# Substitutions in a helical minibinder against HRI1

The site on Protein HRI1 from Agaricales posed a mixed chemical problem: a binder had to cover nonpolar side chains on strands and nearby loops while accommodating the charged, mostly acidic residues around them. All structures and effects on binding described here were computational predictions, not measurements.

Target sequence: MPHTSASVSERRSIRWPPAPASEPTDTLVLSGATGVFVDVRFLKDAPGEGVLDWAFAGVKEELRDGGVRFVHHIDSRTLDARSVVDAGYNTPLPDGDTLEVGEMVNPATGRVAPYEEVWRERPTGSGGVLFVANAARTTWRARVGAWEVALGRGEDGGFWAWYAEWIDGAGNGGGGLGWRVPRCAGVREGRAGVVLLPLADGRWVNGARVSWQGEEWDVLEVSE

Starting binder: MTRRERIRAALLAEAKRVRREREERGDSDEEINEAIRDALFEIVLRIIRGELDRADLRDFLAE

Computed backbone of the complex, before any changes:
């Protein structure tokens, strides 16, 4: 496992050589220090509260020569998440962004192809880290500081996802500021249906199973 | 140095070399990033496929 702290990454671009680079999505990945991750990708410029392009979650595995395999445990595009090919290698760029070169299925062709991605780390802000999944592994949720993301597949097979950001709009302002949900898709009642993790109690400890909102949740990673 | 550390060092050195060369030409940050991507693409792909050998590493550094 690479030595990392928990992070929030925004994708700046993707390229499928020899095609030019583009960024058709609003893509956010929350990663834990243990390698657990939650990845949500919404189509840019789509109407309404958001249209999901791709969402998945799982655990990173280190490859022999320093690459990373992203093992999908849940994936909006397939019920066979574990079969998904997703591996890459990260290299720092001069501006502080990260180049990822890897292989995954190109949705335009349906075939595994090499790609290049550029990622930017977002400030996490103050606050804790919590990664959880329900016992059935049909819902994965993560909080890293000022960011929260969730995704899941409902009993009807429909996939949903959202992300949230804590906004301090005035810097000195207090009232009326808080969590906003810039994108959500497939959520019953839309943004109004979003419920954030209750980070501030002592029940969430590594390895615990916690009852919350009528479900059992496994704590995959928690830290201050 | 381990093999993993040698590979990482070689990739970072090549990225720095390309950066310096392109900065001397007056390239923008985007042009520099593209040059780094192009320079590293093939060797990094071999890394994730588990296909890297010592000949590849020597060729990579010969430039």
């Amino acid at each position: 496992m690479p030595h990392t702290s928990a992070s929030v990454s925004e994708r700046r671009s993707i390229r499928w050589p020899p095609a030019p680079a583009s960024e058709p999505t609003d893509t956010l990945v929350l990663s834990g220090a243990t390698g657990v991750f939650v990845d949500v990708r919404f189509l840019k410029d789509a109407p309404g509260e958001g249209v999901l392009d791709w969402a998945f979650a799982g655990v990173k595995e280190e490859l022999r020569d320093g690459g990373v395999r992203f093992v999908h445990h849940i994936d909006s595009r397939t019920l066979d998440a574990r079969s998904v090919v997703d591996a890459g290698y990260n290299t720092p760029l001069p501006d502080g962004d990260t180049l990822e070169v890897g292989e995954m299925v190109n949705p335009a062709t349906g075939r595994v192809a090499p790609y290049e991605e550029v990622w930017r780390e977002r400030p996490t802000g103050s606050g804790g880290v919590l990664f959880v999944a329900n016992a059935a592994r049909t819902t994965w949720r993560a909080r890293v500081g000022a960011w929260e993301v969730a995704l899941g597949r409902g009993e009807d097979g429909g996939f949903w996802a959202w992300y949230a950001e804590w906004i301090d709009g005035a810097g000195n302002g207090g009232g009326g500021l808080g969590w906003r949900v810039p994108r959500c898709a497939g959520v019953r009642e839309g943004r109004a249906g979003v419920v954030l993790l209750p980070l501030a109690d002592g029940r969430w400890v590594n390895g615990a199973r916690v009852s919350w909102q009528g479900e059992e949740w496994d704590v995959l990673e928690v830290s201050e | 140095m381990t093999r993993r550390e040698r590979i990482r060092a070689a990739l970072l050195a090549e990225a720095k070399r390309v950066r310096r060369e392109r900065e001397e030409r007056g390239d923008s940050d985007e042009e520099i990033n593209e040059a780094i991507r192009d320079a590293l693409f093939e060797i990094v792909l071999r890394i994730i496929r588990g296909e890297l050998d010592r000949a590849d590493l020597r060729d990579f550094l010969a430039e």

Each mutant was made from the baseline, the best design up to that point, and was set aside unless stated otherwise. Residues not labelled as the target's belong to the binder, which met the site through its first two helices.

## Arginine 8 to methionine, leucine 45 to histidine

Arg8, in helix 1, grazed target Tyr89, and Leu45, in helix 2, rested on target Glu103 and Pro114. The prediction for this pair was far worse binding. No reliable complex emerged, so contacts could not explain the loss.

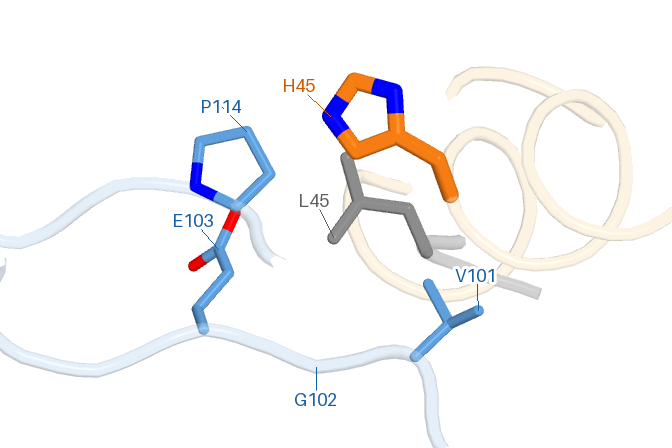
Leucine 45 to histidine near target Glu103 and Pro114, with the old side chain gray, the new one orange and target residues blue. Dashes in these pictures mark polar contacts in a single prediction; some don't hold up in repeat predictions, and the text doesn't count them.

## Leucine 12 to valine, isoleucine 48 to arginine

Leu12, in helix 1, touched target Pro92, while Ile48, in helix 2, lay against target Gly88, Tyr89, Gly102 and Glu103. Swapping in both residues gave a stronger predicted binder, which became the baseline. Val12 kept the proline contact, and Arg48 lay along target Ala87 to Tyr89 and formed a salt bridge with target Asp65. A polar side chain may have suited this acidic edge, although neither substitution was tested alone.

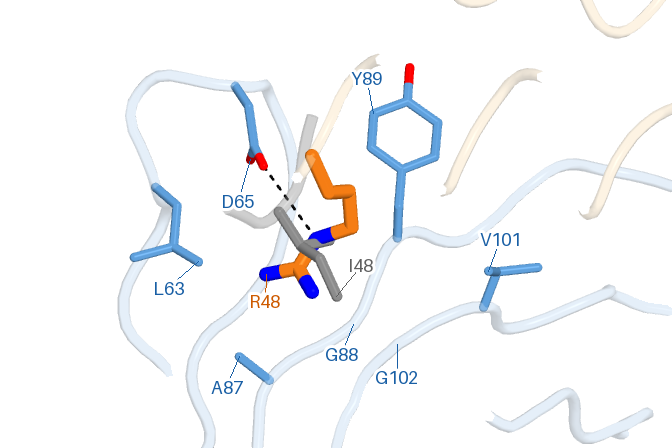
Isoleucine 48 to arginine near target Asp65 and Tyr89.

## Arginine 48 to isoleucine, arginine 54 to proline

Arg48 paired with target Asp65, whereas Arg54, in helix 3, had no lasting target contact. The mutant behaved as a compromised binder in the model. Ile48 only brushed the target, and Pro54 stayed clear. Either the lost salt bridge or proline's disruption of a helix could have been responsible.

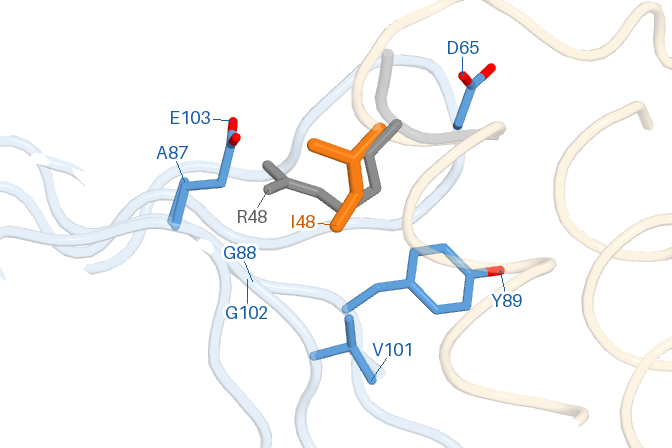
Arginine 48 to isoleucine near target Asp65, Tyr89 and Glu103.

## Arginine 4 to tyrosine, alanine 15 to leucine

In helix 1, Arg4 formed a salt bridge with target Glu62 and hydrogen bonds to the backbone of target Leu63 and Arg64. Ala15 touched target Pro94. Relative to the baseline, the predicted interaction was much weaker, with no dependable pose. Lost charge pairing and crowding by leucine were both plausible causes.

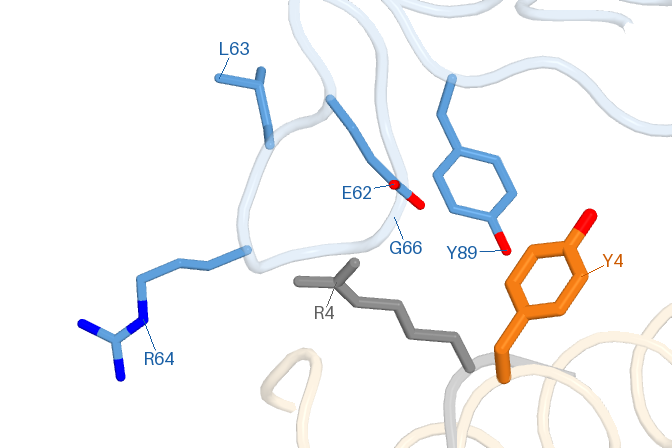
Arginine 4 to tyrosine, overlaid on the baseline pose, near target Glu62 and Arg64.

## Arginine 4 to tyrosine, phenylalanine 41 to arginine

Arg4 paired with target Glu62, and Phe41, in helix 2, covered target Pro17, Val101, Pro114 and Tyr115. The computed call was far worse, and the binder's placement became uncertain. Besides giving up a salt bridge, the mutant probably paid for putting charge on a nonpolar patch.

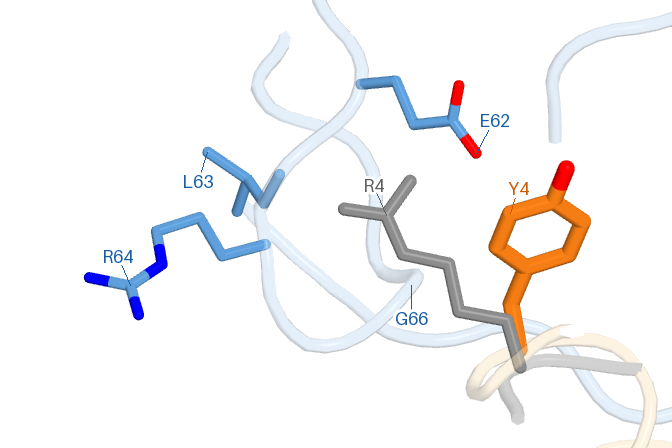
Arginine 4 to tyrosine, overlaid on the baseline pose, near target Glu62 and Gly66.

## Arginine 19 to phenylalanine, arginine 48 to isoleucine

Arg19, in helix 1, leaned on target Pro94, and Arg48 paired with target Asp65. These swaps were predicted to leave an about equally good binder, and the baseline stood. Phe19 kept the proline contact, Ile48 regained its original packing, and Arg3 took over the salt bridge. That exchange, or the new aromatic ring, may have offset losing Arg48.

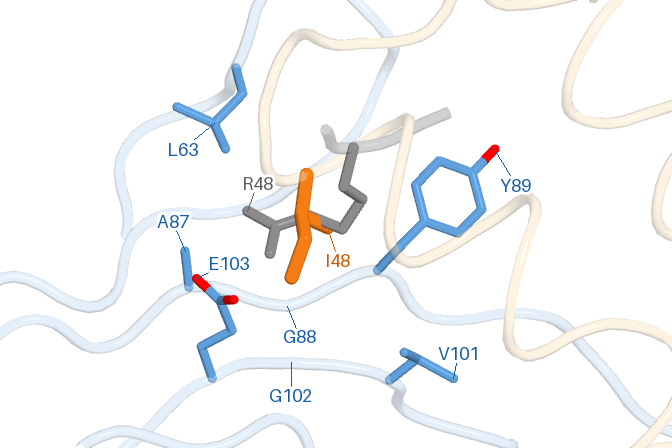
Arginine 48 to isoleucine near target Gly88, Tyr89 and Gly102.

## Valine 12 to threonine, alanine 15 to tryptophan

Val12 and Ala15 sat against target Pro92 and Pro94, respectively. The mutant was modelled as a severely compromised binder. Trp15 still touched its proline, but Thr12 lost steady contact and Leu11 left target Tyr89. The bulky ring may have displaced helix 1, and threonine's hydroxyl may have matched a proline ring poorly.

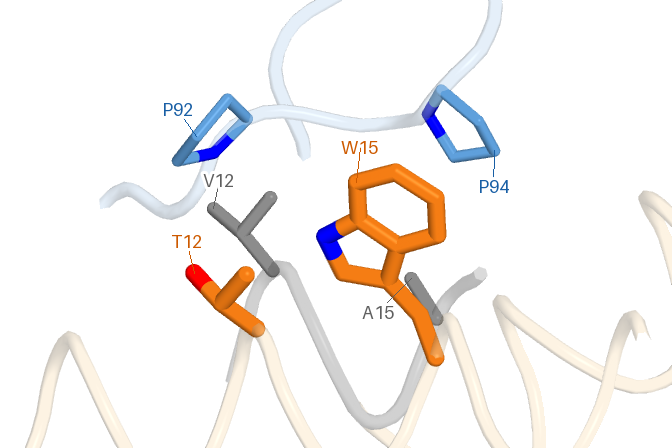
Valine 12 to threonine and alanine 15 to tryptophan near target Pro92 and Pro94.

## Asparagine 33 to methionine, arginine 48 to glutamate

Asn33, in helix 2, had no stable partner in the baseline, while Arg48 bridged to target Asp65. The substitutions made the predicted interaction stronger, and both were carried forward. Met33 reached target Leu93 and Asp95, Glu48 hydrogen-bonded to the backbone of target Tyr89, and Arg3 paired with target Asp65. Added nonpolar packing and the rearranged polar contacts could each have helped.

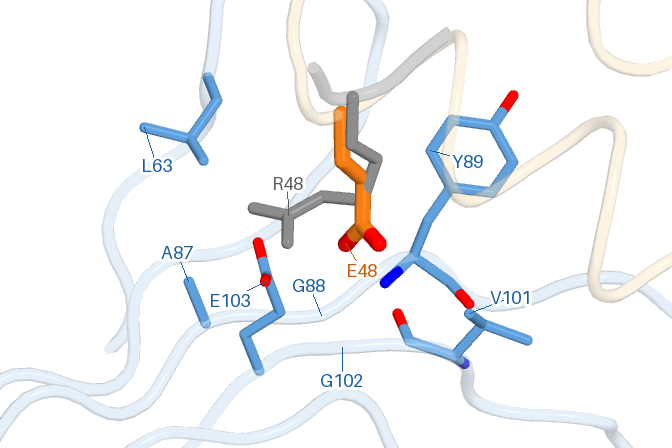
Arginine 48 to glutamate near target Gly88 and Tyr89.

## Arginine 37 to lysine, aspartate 38 to glutamate

In helix 2, Arg37 formed a salt bridge with target Glu116, and Asp38 formed one with target Arg15. The prediction was far worse binding. Glu38 kept its bridge, whereas Lys37 retained only packing against target Leu99. Both charges were conserved, suggesting that side-chain reach and shape mattered here.

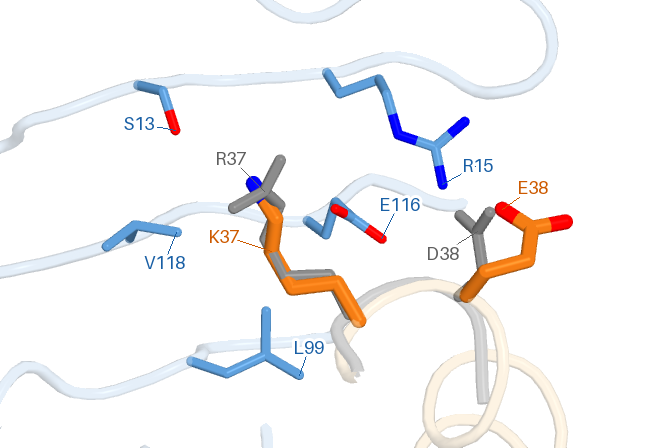
Arginine 37 to lysine and aspartate 38 to glutamate near target Arg15 and Glu116.

## Isoleucine 7 to methionine, arginine 8 to phenylalanine

In helix 1, Ile7 contacted target Asp65 and Arg8 contacted target Pro92. Replacing them left a much weaker predicted binder. Phe8 met target Asn90 and Pro92, but Met7 only skimmed the aspartate and Arg4 lost its backbone hydrogen bonds. The start of the helix had perhaps been unseated.

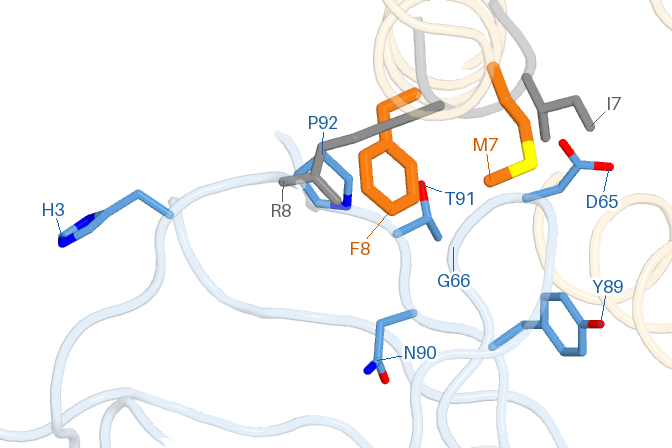
Isoleucine 7 to methionine and arginine 8 to phenylalanine near target Asp65 and Pro92.

## Methionine 33 to aspartate, glutamate 48 to isoleucine

Met33 lay against target Leu93 and Asp95, and Glu48 bonded to the backbone of target Tyr89. The mutant behaved as a poorer binder in the model. Asp33 lost the packing and brought like charge near target Asp95, while Ile48 packed without the hydrogen bond. Either change could have been costly.

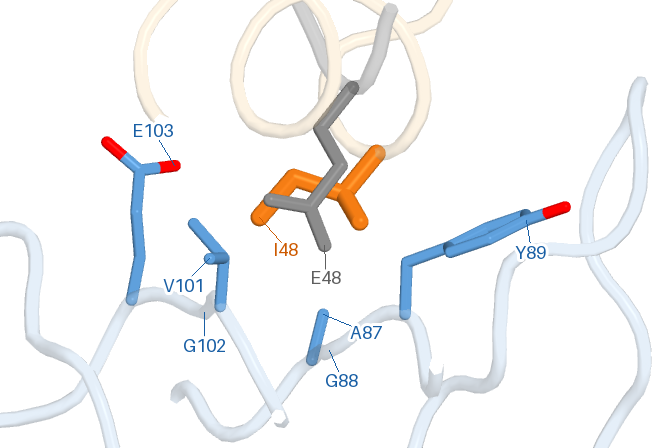
Glutamate 48 to isoleucine near target Tyr89 and Glu103.

## Arginine 8 to asparagine, phenylalanine 41 to lysine

Arg8 rested on target Pro92, and Phe41 covered target Pro17, Val101 and Pro114. Relative to the baseline, the computed interaction was far weaker, and no credible pose was found. Lysine was probably a poor cover for the nonpolar patch, though shortening residue 8 may also have hurt.

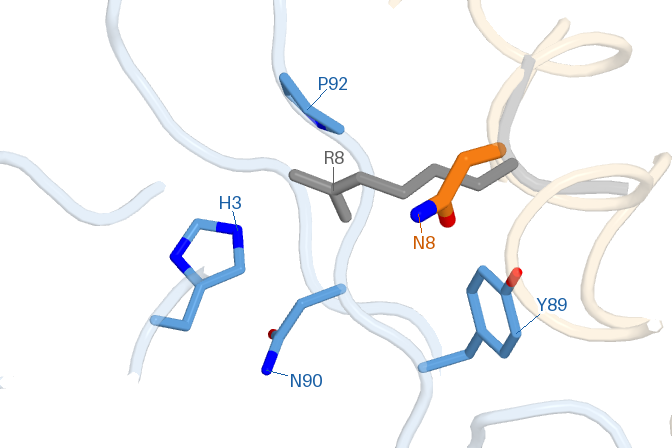
Arginine 8 to asparagine, overlaid on the baseline pose, near target Asn90 and Pro92.

## Arginine 8 to leucine, phenylalanine 41 to arginine

Arg8 and Phe41 started from those same contacts. The computed call was again far worse, without a settled pose. Every mutant with a positive charge at position 41 fared this way, which suggested a need for nonpolar cover, although each carried a second substitution.

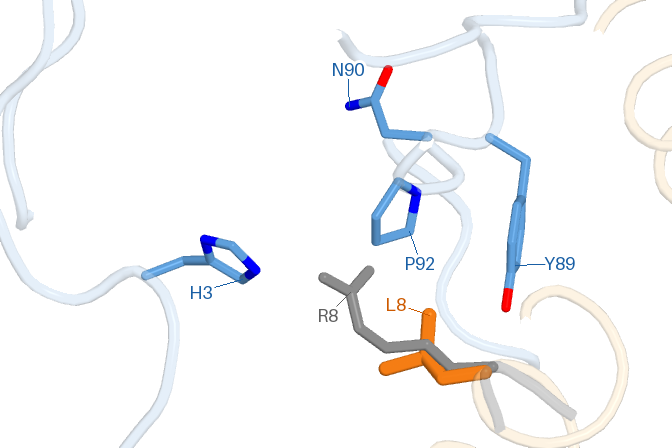
Arginine 8 to leucine, overlaid on the baseline pose, near target Tyr89 and Pro92.

## Leucine 11 to arginine, valine 12 to phenylalanine

In helix 1, Leu11 lay on target Tyr89 and Thr91, and Val12 on target Pro92. Swapping in the larger residues was predicted to weaken binding greatly. Arg11 hydrogen-bonded to target Thr91 and the backbone of target Asn90, and Phe12 kept the proline contact. However, Arg8 and Ala15 lost their proline contacts, suggesting that the added bulk prevented a close fit.

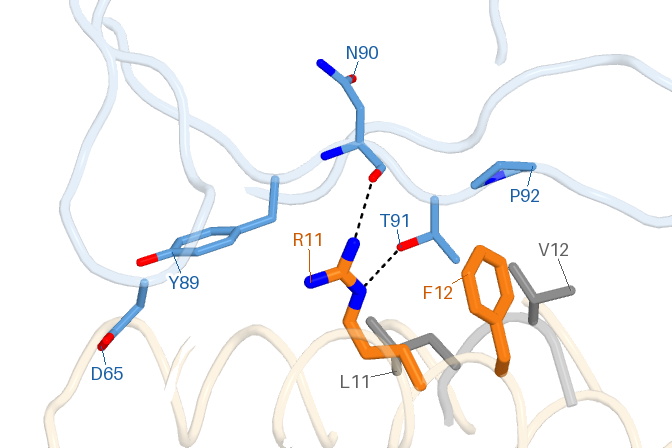
Leucine 11 to arginine and valine 12 to phenylalanine near target Asn90, Thr91 and Pro92.

## Arginine 19 to phenylalanine, valine 44 to alanine

Arg19 touched target Pro94, and Val44, in helix 2, touched target Tyr89 and Val101. The mutant was modelled as an improved binder and became the baseline. Phe19 stayed on the proline, and Ala44 kept only target Val101. Ile47 gained target Asp65 and Tyr89, while Glu48 lost its backbone hydrogen bond. The smaller alanine may have let helix 2 settle differently, but Phe19 could also have contributed.

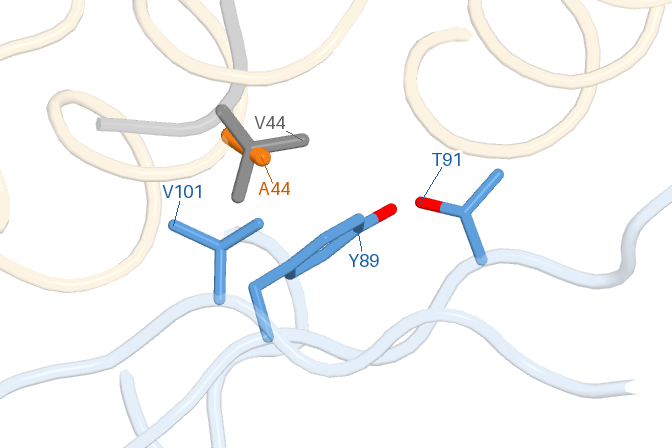
Valine 44 to alanine near target Tyr89, Thr91 and Val101.

## Arginine 4 to lysine, glutamate 48 to arginine

Arg4 paired with target Glu62, and Glu48 lay against target Ala87, Gly88 and Gly102. Relative to the baseline, the predicted interaction was weaker. Lys4 kept its salt bridge and Arg48 paired with target Asp65, but Arg3 and Ile7 lost that aspartate and Phe19 left target Pro94. The new bridge apparently came at the expense of existing contacts.

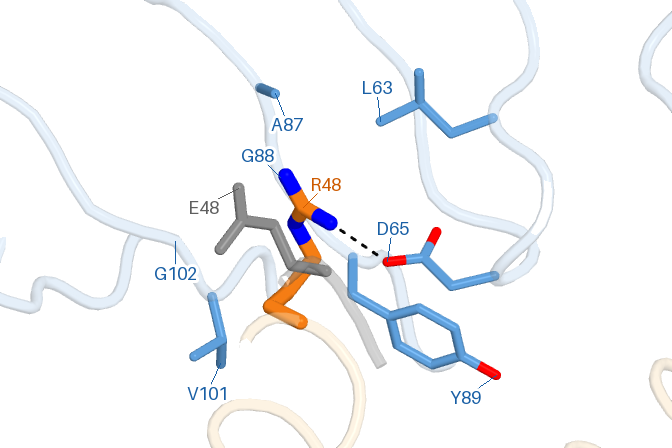
Glutamate 48 to arginine near target Asp65, Gly88 and Tyr89.

## Arginine 4 to lysine, leucine 40 to valine

Arg4 bridged to target Glu62, and Leu40, in helix 2, sat on target Thr91 and Leu99. The prediction was far worse binding. Both replacements kept their partners, so direct contacts did not explain the drop. Leu11, Ala15 and Leu45 lost packing, possibly reflecting a wider shift in fit.

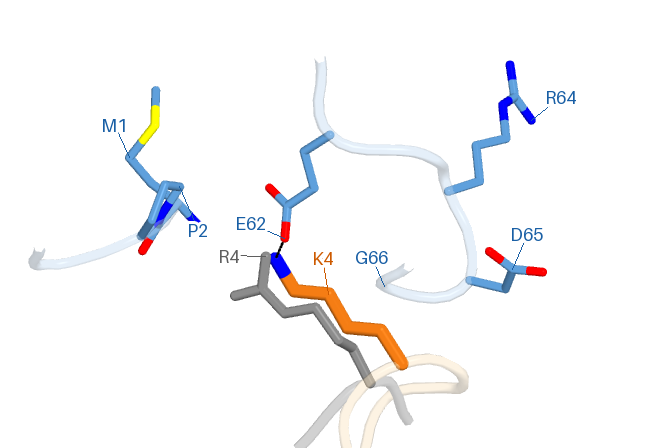
Arginine 4 to lysine near target Glu62, Asp65 and Gly66.

## The resulting design and the target's preferences

The best design combined leucine 12 to valine, arginine 19 to phenylalanine, asparagine 33 to methionine, valine 44 to alanine and isoleucine 48 to glutamate. Its interface was confidently modelled, and its predicted binding was far better than the starting binder's.

Final binder: MTRRERIRAALVAEAKRVFREREERGDSDEEIMEAIRDALFEIALRIERGELDRADLRDFLAE

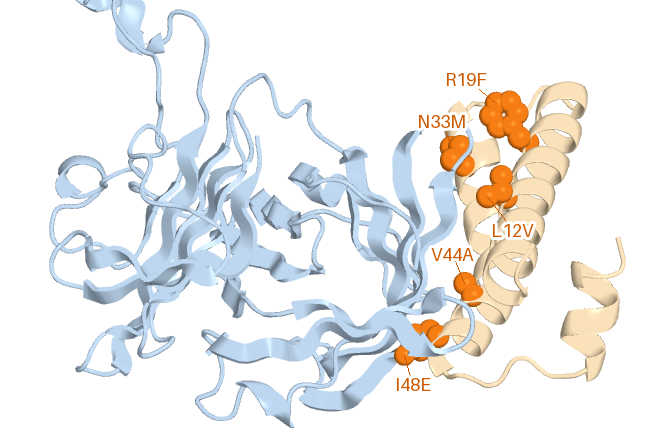
The final complex, with the target pale blue, the binder pale orange and side chains that differ from the start as orange spheres.

Because substitutions came in pairs, preferences at single positions remained inferences. The predictions favored a nonpolar core: Phe41 over target Pro17, Val101 and Pro114, Leu40 on target Thr91 and Leu99, and Leu11 on target Tyr89 and Thr91. They favored compact nonpolar residues at binder positions 12, 15 and 44, with the larger Phe19 and Met33 reaching target Leu93 to Asp95.

Around that core, the favored design paired Arg3 with target Asp65, Arg4 with target Glu62, Arg37 with target Glu116, Asp38 with target Arg15 and Arg49 with target Glu103. Binder position 48 appeared to suit a long polar residue, especially glutamate. The predictions argued against binders with positive charge at 11 or 41, negative charge at 33, an aromatic ring at 12 or bulk at 15. Every mutant replacing Arg4, Arg8 or Arg37 was also predicted to bind less well, even where lysine preserved the charge.